# Designing a minibinder against phage protein D

An aspartate sits in a loop of phage protein D from Rhodospirillaceae, at the edge of a largely nonpolar patch rich in alanine, valine and leucine. An 82-residue minibinder meets this site with two helices. Nothing here was measured: every structure and outcome is a computed prediction.

Target sequence: MIPAWRITADTVDVTAAIAAGLVSLKITDKPGLESDELELTVADPDGALALPRRGVRLSAAIGWRDGPMVYRSTYRVDEVRHRGPPDVVIVKARAADLTGGLRAHRDLSYDDTTLGAVLQAVAARHGLIPAIAPDLAALPIPHLDQATESDVNLISRLARQVDAIGTIKDGRLVFTPRGSGRTAAGATLPAIRVARAETVSHAFGIQDREGETTGVRAVWRDHDAAEDRAELAGAPGTVTTLRRLYPSQAEARAAARAALTDQARGQRDLRLRLALGRPEVIAGQPLAVSGFRSEIDGVQWVVETVQHELDASGGFRTRIEAVEQQPPAQGGGSGGAASLTETGVNWSGLSAA

Starting design: GKDYEILRRVLKQARDLLQLAKAMSGDPAYVDKIIRYMRRRAKEEGVDPELIEEFVAAFAEIAYEKLSMTEEEAERIMDLFS

Structure prediction before any mutation:
């Protein structure tokens, strides 16, 4: 199979002009609010290769000659290097949707609003179209401070607090549940399948979940008392609260215990290096693997990071970093769970059962 | 002849460099760098120095004006040396 690629600089297809000196083309889809990247390395033995101006927009497509070309993204050049011997020009470009304004520190407060409204305000400030999962958008925010904090850091912090991924791609602020395998509109992404025989190498890991957590809390509506009440599994300390409002004490207790058991299992990750590049792989896809151990094959994986590399030898390789799929967001929507207060809830009433 | 085939190869690479200069930079100063490349390559391949200067002058006339060169323009340059 013969790799195929195309680079357009603004409106001009420059593929043929680059091909004679191509050393490597790397395209990386990154998790969260790190910009997707393109890196182009071109030989410059005669010193005649034009150094691109920063801000030039590169459009890239990759694939196989016998298959369709897959458009990856549009990138803006933000770094140019020259080094040698042998002399090369290295062009680094990041997805065009990340600007310096996103990194500027701000001091703002939000009161009596929703996560969706906060993210819409951020999107509007930067000329982005919001694409926010509806259950996440509905979460109430009684109070939120942004104190000497960039909008990028704010989005990242909010994403962490609700177990979501915030990204900026193609002029959109995308905010979806982490490891959901779904688009912002809730559609399931097509799954990919990788057999061990299709890989050059793999690495599987299990590690403690991010953050220190001693217990899991689930909230239920006590209709007789007309208030929300909580069930705690584990110890009261650093406690994670499930987002769903449960219809009964028994269901809340069961959910909290199940979540605590899942936390104790740890977080699983998988890295794959494919023997042949797969240009269609995108972040967020469900991933099914086979031919490894049962502890690996039995996991429902979600693609988090993808790197494609084409080089001078005519090779096309893809690296995949995946994490264990998380349960669907358990949001209470606008109906109650995220307005949780400790008002009227007695933590001593929690059951270890 | 031999000189013709060498100049054809050099012109092809020079046109590629010119396309990149227009698309990536827009700076006509790169025409000077491309001309130095053309002279060096043609000299290394043993082309008659007078032919090199005629060749480079023909290229420069088009390249400085618009930082691009069509296939028809390139063929007209090569016709001078056929």
């Amino acid at each position: 199979m013969i790799p195929a690629w195309r680079i357009t600089a603004d409106t001009v297809d420059v593929t043929a002009a680059i091909a004679a000196g191509l050393v490597s083309l790397k395209i990386t889809d990154k998790p969260g609010l790190e910009s997707d990247e393109l890196e182009l390395t071109v030989a410059d033995p005669d010193g005649a290769l034009a150094l691109p101006r920063r801000g030039v927009r590169l459009s890239a497509a990759i694939g196989w000659r016998d298959g369709p070309m897959v458009y990856r993204s549009t990138y803006r050049v933000d770094e140019v290097r020259h080094r040698g011997p042998p002399d090369v020009v290295i062009v680094k470009a990041r997805a065009a949707d990340l600007t310096g304004g996103l990194r500027a520190h701000r001091d703002l407060s939000y009161d009596d609003t929703t996560l969706g409204a906060v993210l819409q305000a951020v999107a509007a400030r930067h000329g982005l179209i919001p694409a926010i999962a509806p259950d996440l958008a509905a979460l109430p925010i009684p109070h939120l401070d942004q104190a000497t904090e960039s909008d990028v850091n704010l989005i990242s912090r909010l994403a962490r607090q609700v177990d979501a991924i915030g990204t900026i791609k193609d002029g959109r602020l995308v905010f979806t549940p982490r490891g959901s395998g779904r688009t912002a509109a809730g559609a399931t992404l097509p799954a990919i399948r990788v057999a061990r025989a299709e890989t050059v190498s793999h690495a599987f890991g299990i590690q403690d979940r991010e953050g220190e957590t001693t217990g899991v809390r689930a909230v239920w509506r006590d209709h007789d008392a007309a208030e929300d009440r909580a069930e705690l599994a584990g110890a009261p300390g650093t406690v994670t609260t499930l987002r769903r409002l449960y219809p009964s004490q028994a269901e809340a207790r069961a959910a909290a215990r199940a979540a605590l058991t899942d936390q104790a299992r740890g977080q699983r990750d998988l890295r794959l290096r494919l023997a042949l590049g797969r240009p269609e792989v995108i972040a967020g896809q469900p991933l099914a693997v086979s031919g490894f151990r049962s502890e690996i094959d039995g996991v429902q994986w979600v693609v988090e990071t993808v790197q494609h590399e084409l080089d001078a030898s005519g090779g096309f390789r893809t690296r995949i970093e995946a994490v264990e799929q998380q349960p669907p967001a358990q949001g209470g929507g606008s109906g109650g769970a995220a307005s949780l207060t400790e008002t009227g809830v007695n933590w001593s009433g929690l059951s270890a059962a | 002849g031999k000189d013709y085939e060498i100049l054809r190869r050099v012109l092809k690479q020079a046109r590629d460099l010119l396309q990149l200069a227009k698309a990536m930079s827009g700076d006509p100063a790169y025409v000077d760098k491309i001309i130095r490349y053309m002279r060096r390559r043609a000299k290394e391949e043993g082309v008659d120095p007078e032919l090199i200067e005629e060749f480079v002058a023909a290229f420069a006339e088009i390249a400085y004006e618009k930082l691009s060169m069509t296939e028809e323009e390139a063929e007209r340059i090569m016709d001078l040396f056929s």

Target residues are always marked as such; all others belong to the binder. Initially, helix 1 lays L17, L20, A23 and M24 against the patch, while helix 2 brings Y30 to target A50 and L51, and Y37, R40 and R41 to the aspartate, target D46. Each variant is made from the incumbent, the best design so far.

## 1. L20K and K33R

Q: Plainly, are L20K and K33R predicted to help or harm binding?

A: Harm, greatly, so the starting design stays. L20 in helix 1 rests against target V14, A17 and I18, while K33 in helix 2 only grazes target G47 and A48. The variant cannot be placed reliably on the target. Burying a charge among nonpolar side chains is the likelier cause, though neither substitution is tested alone.

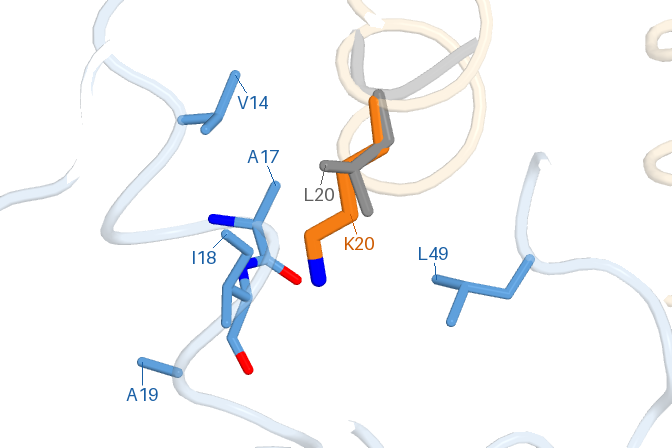
L20K laid onto the earlier pose, with the old side chain gray, the new one orange, and target V14, A17, I18 and L49 blue. In every panel, a dashed line is a polar contact in that particular model; some don't hold up in repeat predictions, and the text doesn't count them.

## 2. A21I and Y37Q

Q: Which is predicted to bind more tightly, the A21I/Y37Q variant or the incumbent?

A: The incumbent, which stays. A21 in helix 1 lightly touches target A50, and Y37 in helix 2 lies against target D46. The variant has no dependable pose. Isoleucine may crowd the interface, or glutamine may replace the ring's packing poorly.

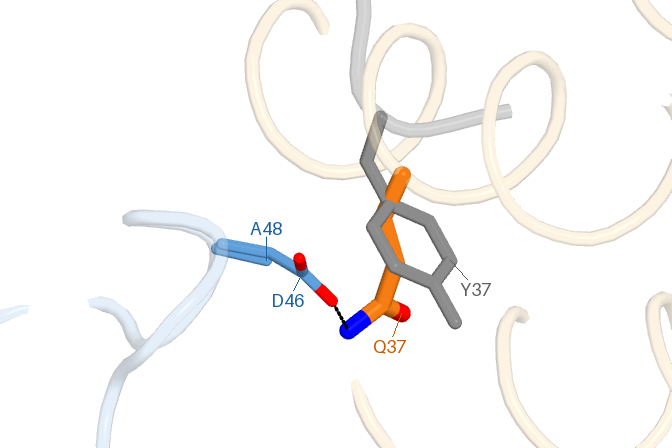
Y37Q with target D46 and A48.

## 3. R41V

Q: Does R41V leave predicted binding unchanged?

A: Yes, essentially, and it is not adopted. Valine gives up R41's salt bridge from helix 2 to target D46 and makes no lasting contact. Elsewhere, D16 gains target A16, while L17 loses target A48 and L49. This bridge appears dispensable here.

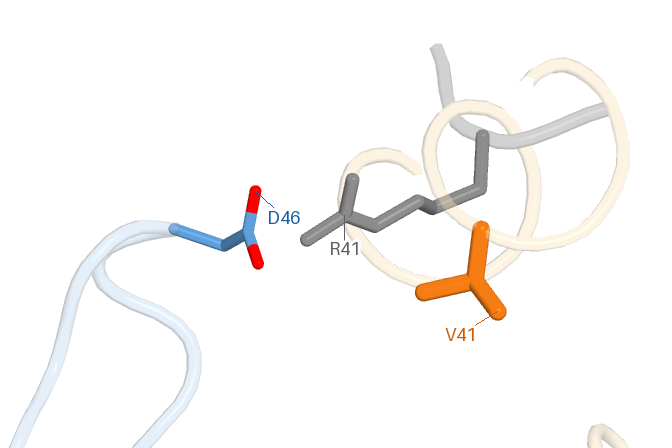
R41V with target D46.

## 4. D16N and A23V

Q: Is predicted binding impaired by D16N and A23V?

A: Not at all; it is enhanced, and both helix 1 substitutions are kept. V23 retains alanine's contact with target V12 and adds target A9. N16 retains target A17 and adds target A16. Q13 gains a hydrogen bond to the backbone of target A17, and M24's backbone gains one to target R53, although L17 loses target A48 and L49. Valine plausibly fills nonpolar space better, but removing the charge at 16 may also contribute.

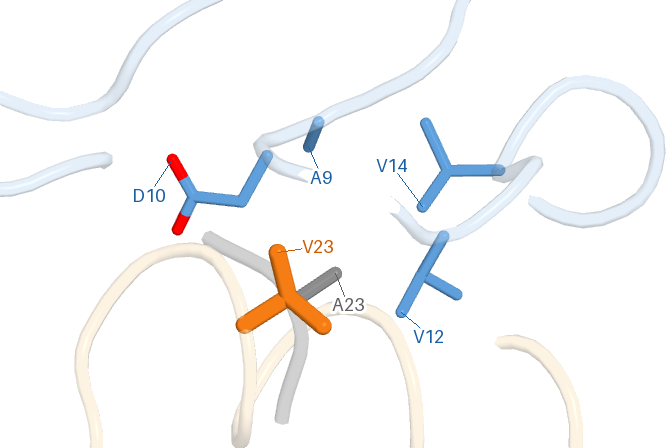
A23V with target A9, D10, V12 and V14.

## 5. K22D and Y30L

Q: Good or bad for predicted binding: K22D with Y30L?

A: Very bad, and both are dropped. Position 22 in helix 1 has no stable target contact before or after. In helix 2, leucine still touches target A50 but lacks tyrosine's hydroxyl and loses the hydrogen bond to the backbone of target L51. That loss is a plausible cause, though the charge reversal at 22 could disturb the binder itself.

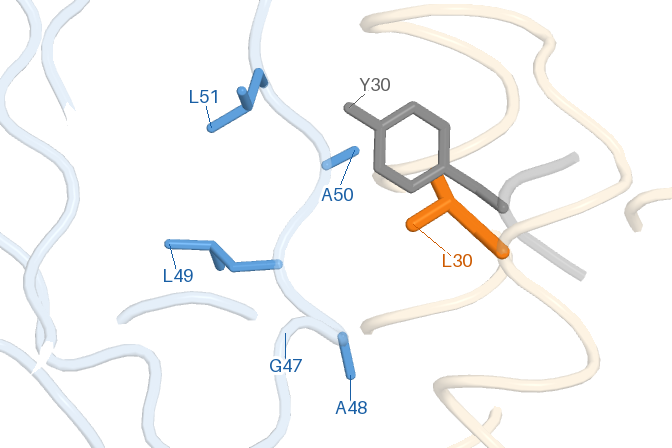
Y30L with target A48, L49, A50 and L51.

## 6. Q13R and R15K

Q: Are Q13R and R15K deleterious to modelled binding?

A: No; the pair is advantageous, and this variant becomes the incumbent. Both sit in helix 1. R13 trades glutamine's hydrogen bond for glancing contact with target A17 and A43, while position 15 remains without a steady partner. L17 regains target A48 and L49, but N16, Q19 and M24 lose target A16, V12 and A9, respectively. These mixed changes do not clearly explain the gain.

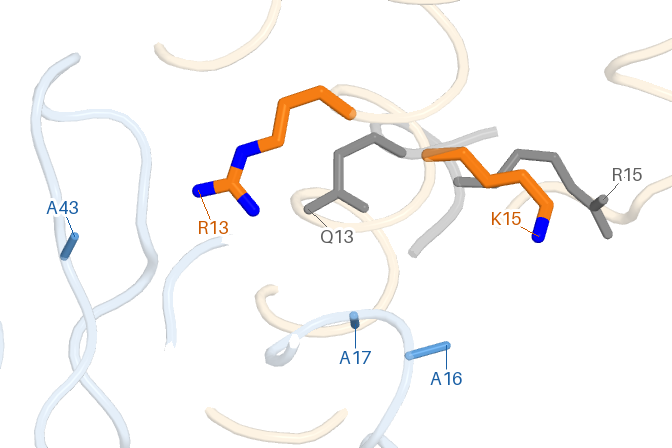
Q13R and R15K with target A16, A17 and A43.

## 7. Y30V and Y37N

Q: Do Y30V and Y37N help or harm computed binding?

A: They harm it severely, and the incumbent stands. V30 keeps contact with target A50 but, like leucine, cannot hydrogen-bond through its side chain to target L51. N37 retains target D46 and adds target A48. The missing bond is again a suspect, although helix 2 loses two aromatic rings at once.

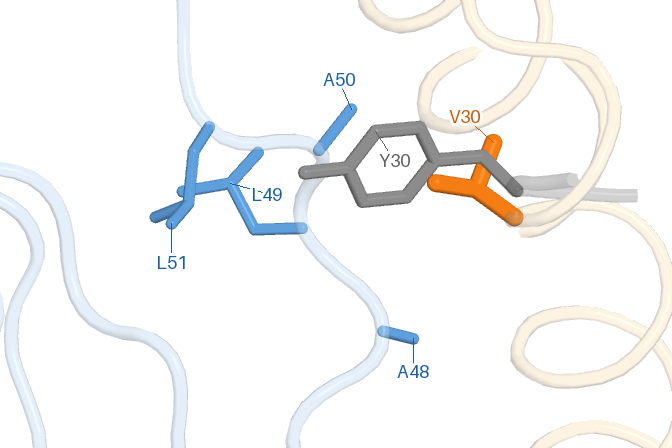
Y30V with target A48, L49, A50 and L51.

## 8. R13A and Y30K

Q: Compare the R13A/Y30K variant with the incumbent: which is expected to bind more tightly?

A: The incumbent, by far, so it remains. The substitutions remove R13's light touch on target A17 and A43 and the tyrosine that engages target A50 and L51. No reliable pose results. Flexible, charged lysine probably replaces the ring poorly, but R13A may share the blame.

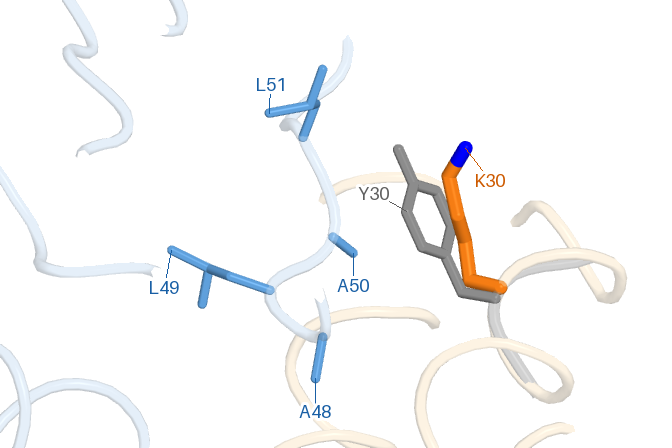
Y30K with target A48, L49, A50 and L51.

## 9. I34F and R40N

Q: Do I34F and R40N leave predicted binding unchanged?

A: No, it falls sharply, and neither is kept. In helix 2, F34 presses against target A48, which isoleucine only brushed. R40, by now only skimming target D46, gives way to an asparagine with no steady contact. The contacts do not explain so large a drop; crowding by the ring and loss of positive charge near the aspartate are both possibilities.

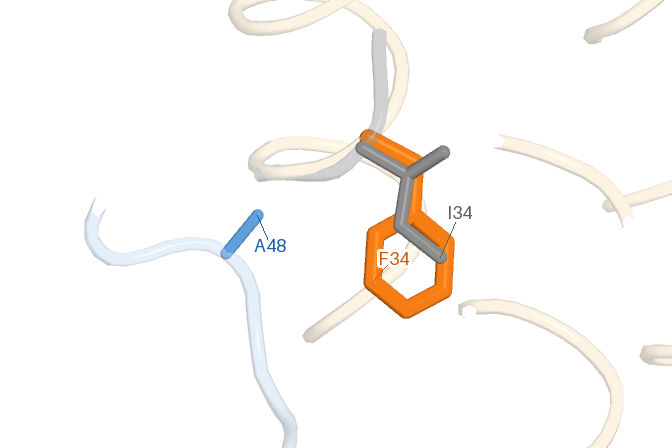
I34F with target A48.

## 10. R41N

Q: Is modelled binding impaired by R41N?

A: Yes, impaired, so arginine stays. Asparagine loses the salt bridge to target D46 and finds no replacement, while M24 regains target A9. Since valine lost the same bridge harmlessly, the bridge alone is an incomplete explanation. Asparagine's poor fit to helices, or the changed incumbent, may matter.

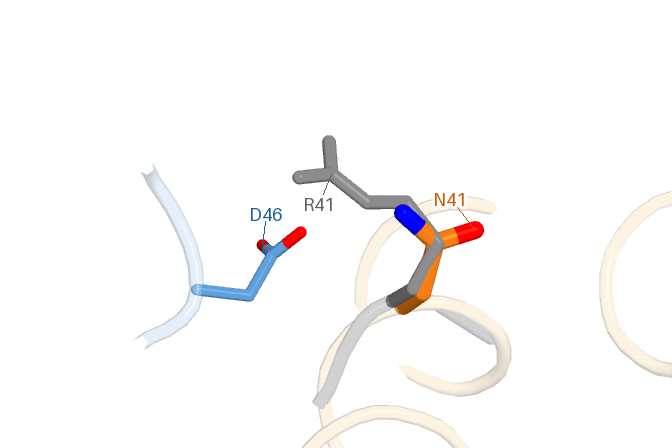
R41N with target D46.

## 11. M24F

Q: Good or bad for predicted binding: M24F?

A: Good, and it is carried forward. In helix 1, phenylalanine keeps methionine's contact with target P52 and the backbone-to-backbone hydrogen bond with target R53. It gives up target L58 and gains target A9 and A50. The improvement belongs to this single substitution, probably because a broad, rigid ring fits these small nonpolar residues better.

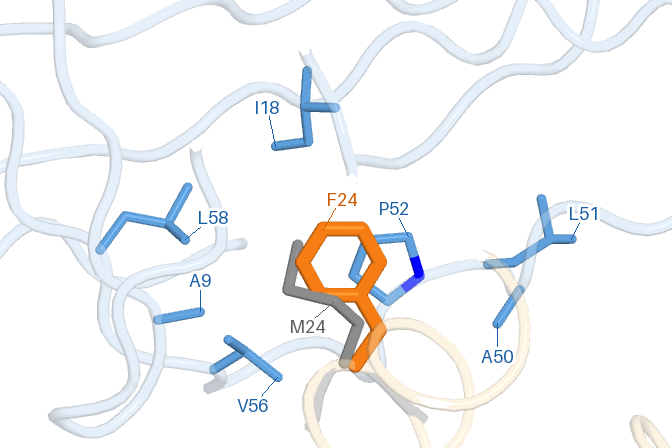
M24F with target A9, A50, P52 and L58.

## 12. K33L and R41N

Q: Are K33L and R41N deleterious to computed binding?

A: No, the pair is about neutral, and the incumbent is retained. In helix 2, L33 lies against target A48 as lysine did, suggesting that this contact needs no charge. R41 has no persistent target contact in this incumbent, nor does N41, so there may now be less to lose. R40 loses its salt bridge to target D46 without an evident net cost.

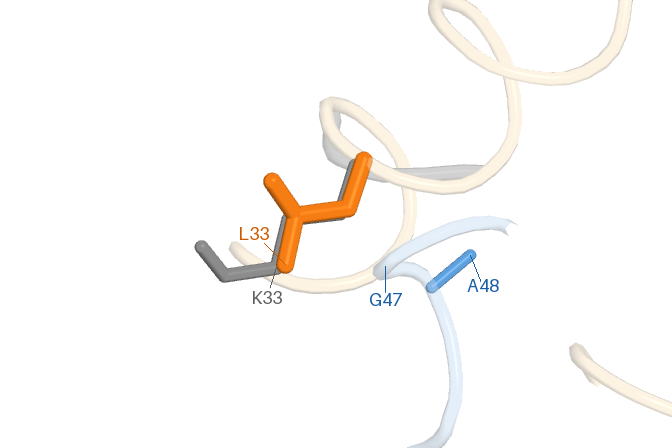
K33L with target G47 and A48.

## 13. K2R and Y37M

Q: Are K2R and Y37M predicted to help or harm binding?

A: Neither, really, and they are not adopted. Position 2 in helix 1 has no steady target partner with either side chain. M37 rests against target D46 as tyrosine did, suggesting that a ring is not essential there. Meanwhile, Y30 gains target L49, and R40 loses a hydrogen bond to the backbone of target D46.

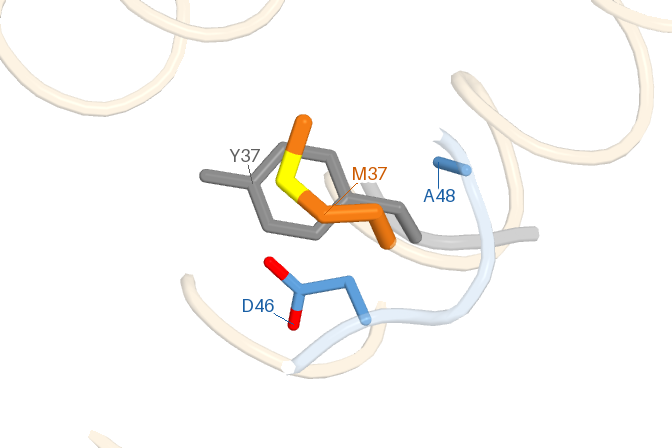
Y37M with target D46 and A48.

## 14. F24E and Y30W

Q: Which binds more tightly in the prediction, the F24E/Y30W variant or the incumbent?

A: The incumbent, by a wide margin, and it stays. F24 covers target A9, A50 and P52, and Y30 engages target A50 and L51; with both replaced, no trustworthy pose emerges. Glutamate would bring charge to a nonpolar surface, while tryptophan is bulkier than tyrosine and lacks its hydroxyl. Either could be responsible.

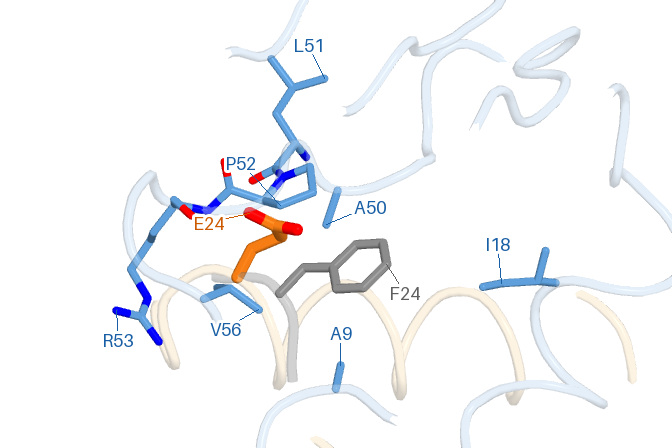
F24E laid onto the earlier pose, with target A9, A50, P52 and R53.

## What this target wants

The best design is variant 11, carrying Q13R, R15K, D16N, A23V and M24F. It is predicted to bind far better than the start, with a confidently modelled interface.

Final design: GKDYEILRRVLKRAKNLLQLAKVFSGDPAYVDKIIRYMRRRAKEEGVDPELIEEFVAAFAEIAYEKLSMTEEEAERIMDLFS

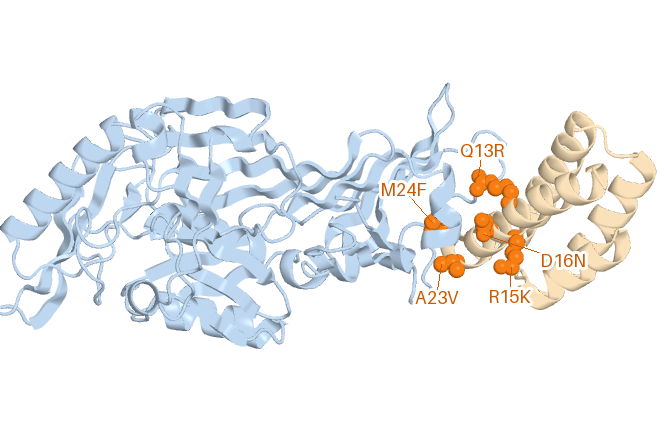
The whole final complex, with the target pale blue, the binder pale orange, and side chains that differ from the start as orange spheres.

The predictions favor a nonpolar face on helix 1: L17 against target A48 and L49, L20 against target V14, A17, I18 and L49, V23 against target A9, V12 and V14, and F24 against target A9, A50 and P52. Only the ring at 24 has a benefit shown in isolation. Neutral N16 touches target A17, and the backbones of F24 and S25 hydrogen-bond to target R53.

On helix 2, they favor tyrosine at 30, which both contacts target A50 and bonds to the backbone of target L51. Every variant replacing it fares far worse, though each carries a second substitution. Nearer target D46 there is more latitude: lysine or leucine serves at 33, and tyrosine or methionine at 37. R40 forms a salt bridge with that aspartate, but individual bridges there sometimes prove dispensable.

The predictions argue against charge at 20 or 24, replacing Y30, and combining I34F with R40N. They also suggest caution with polar amide side chains at 37 and asparagine at 41.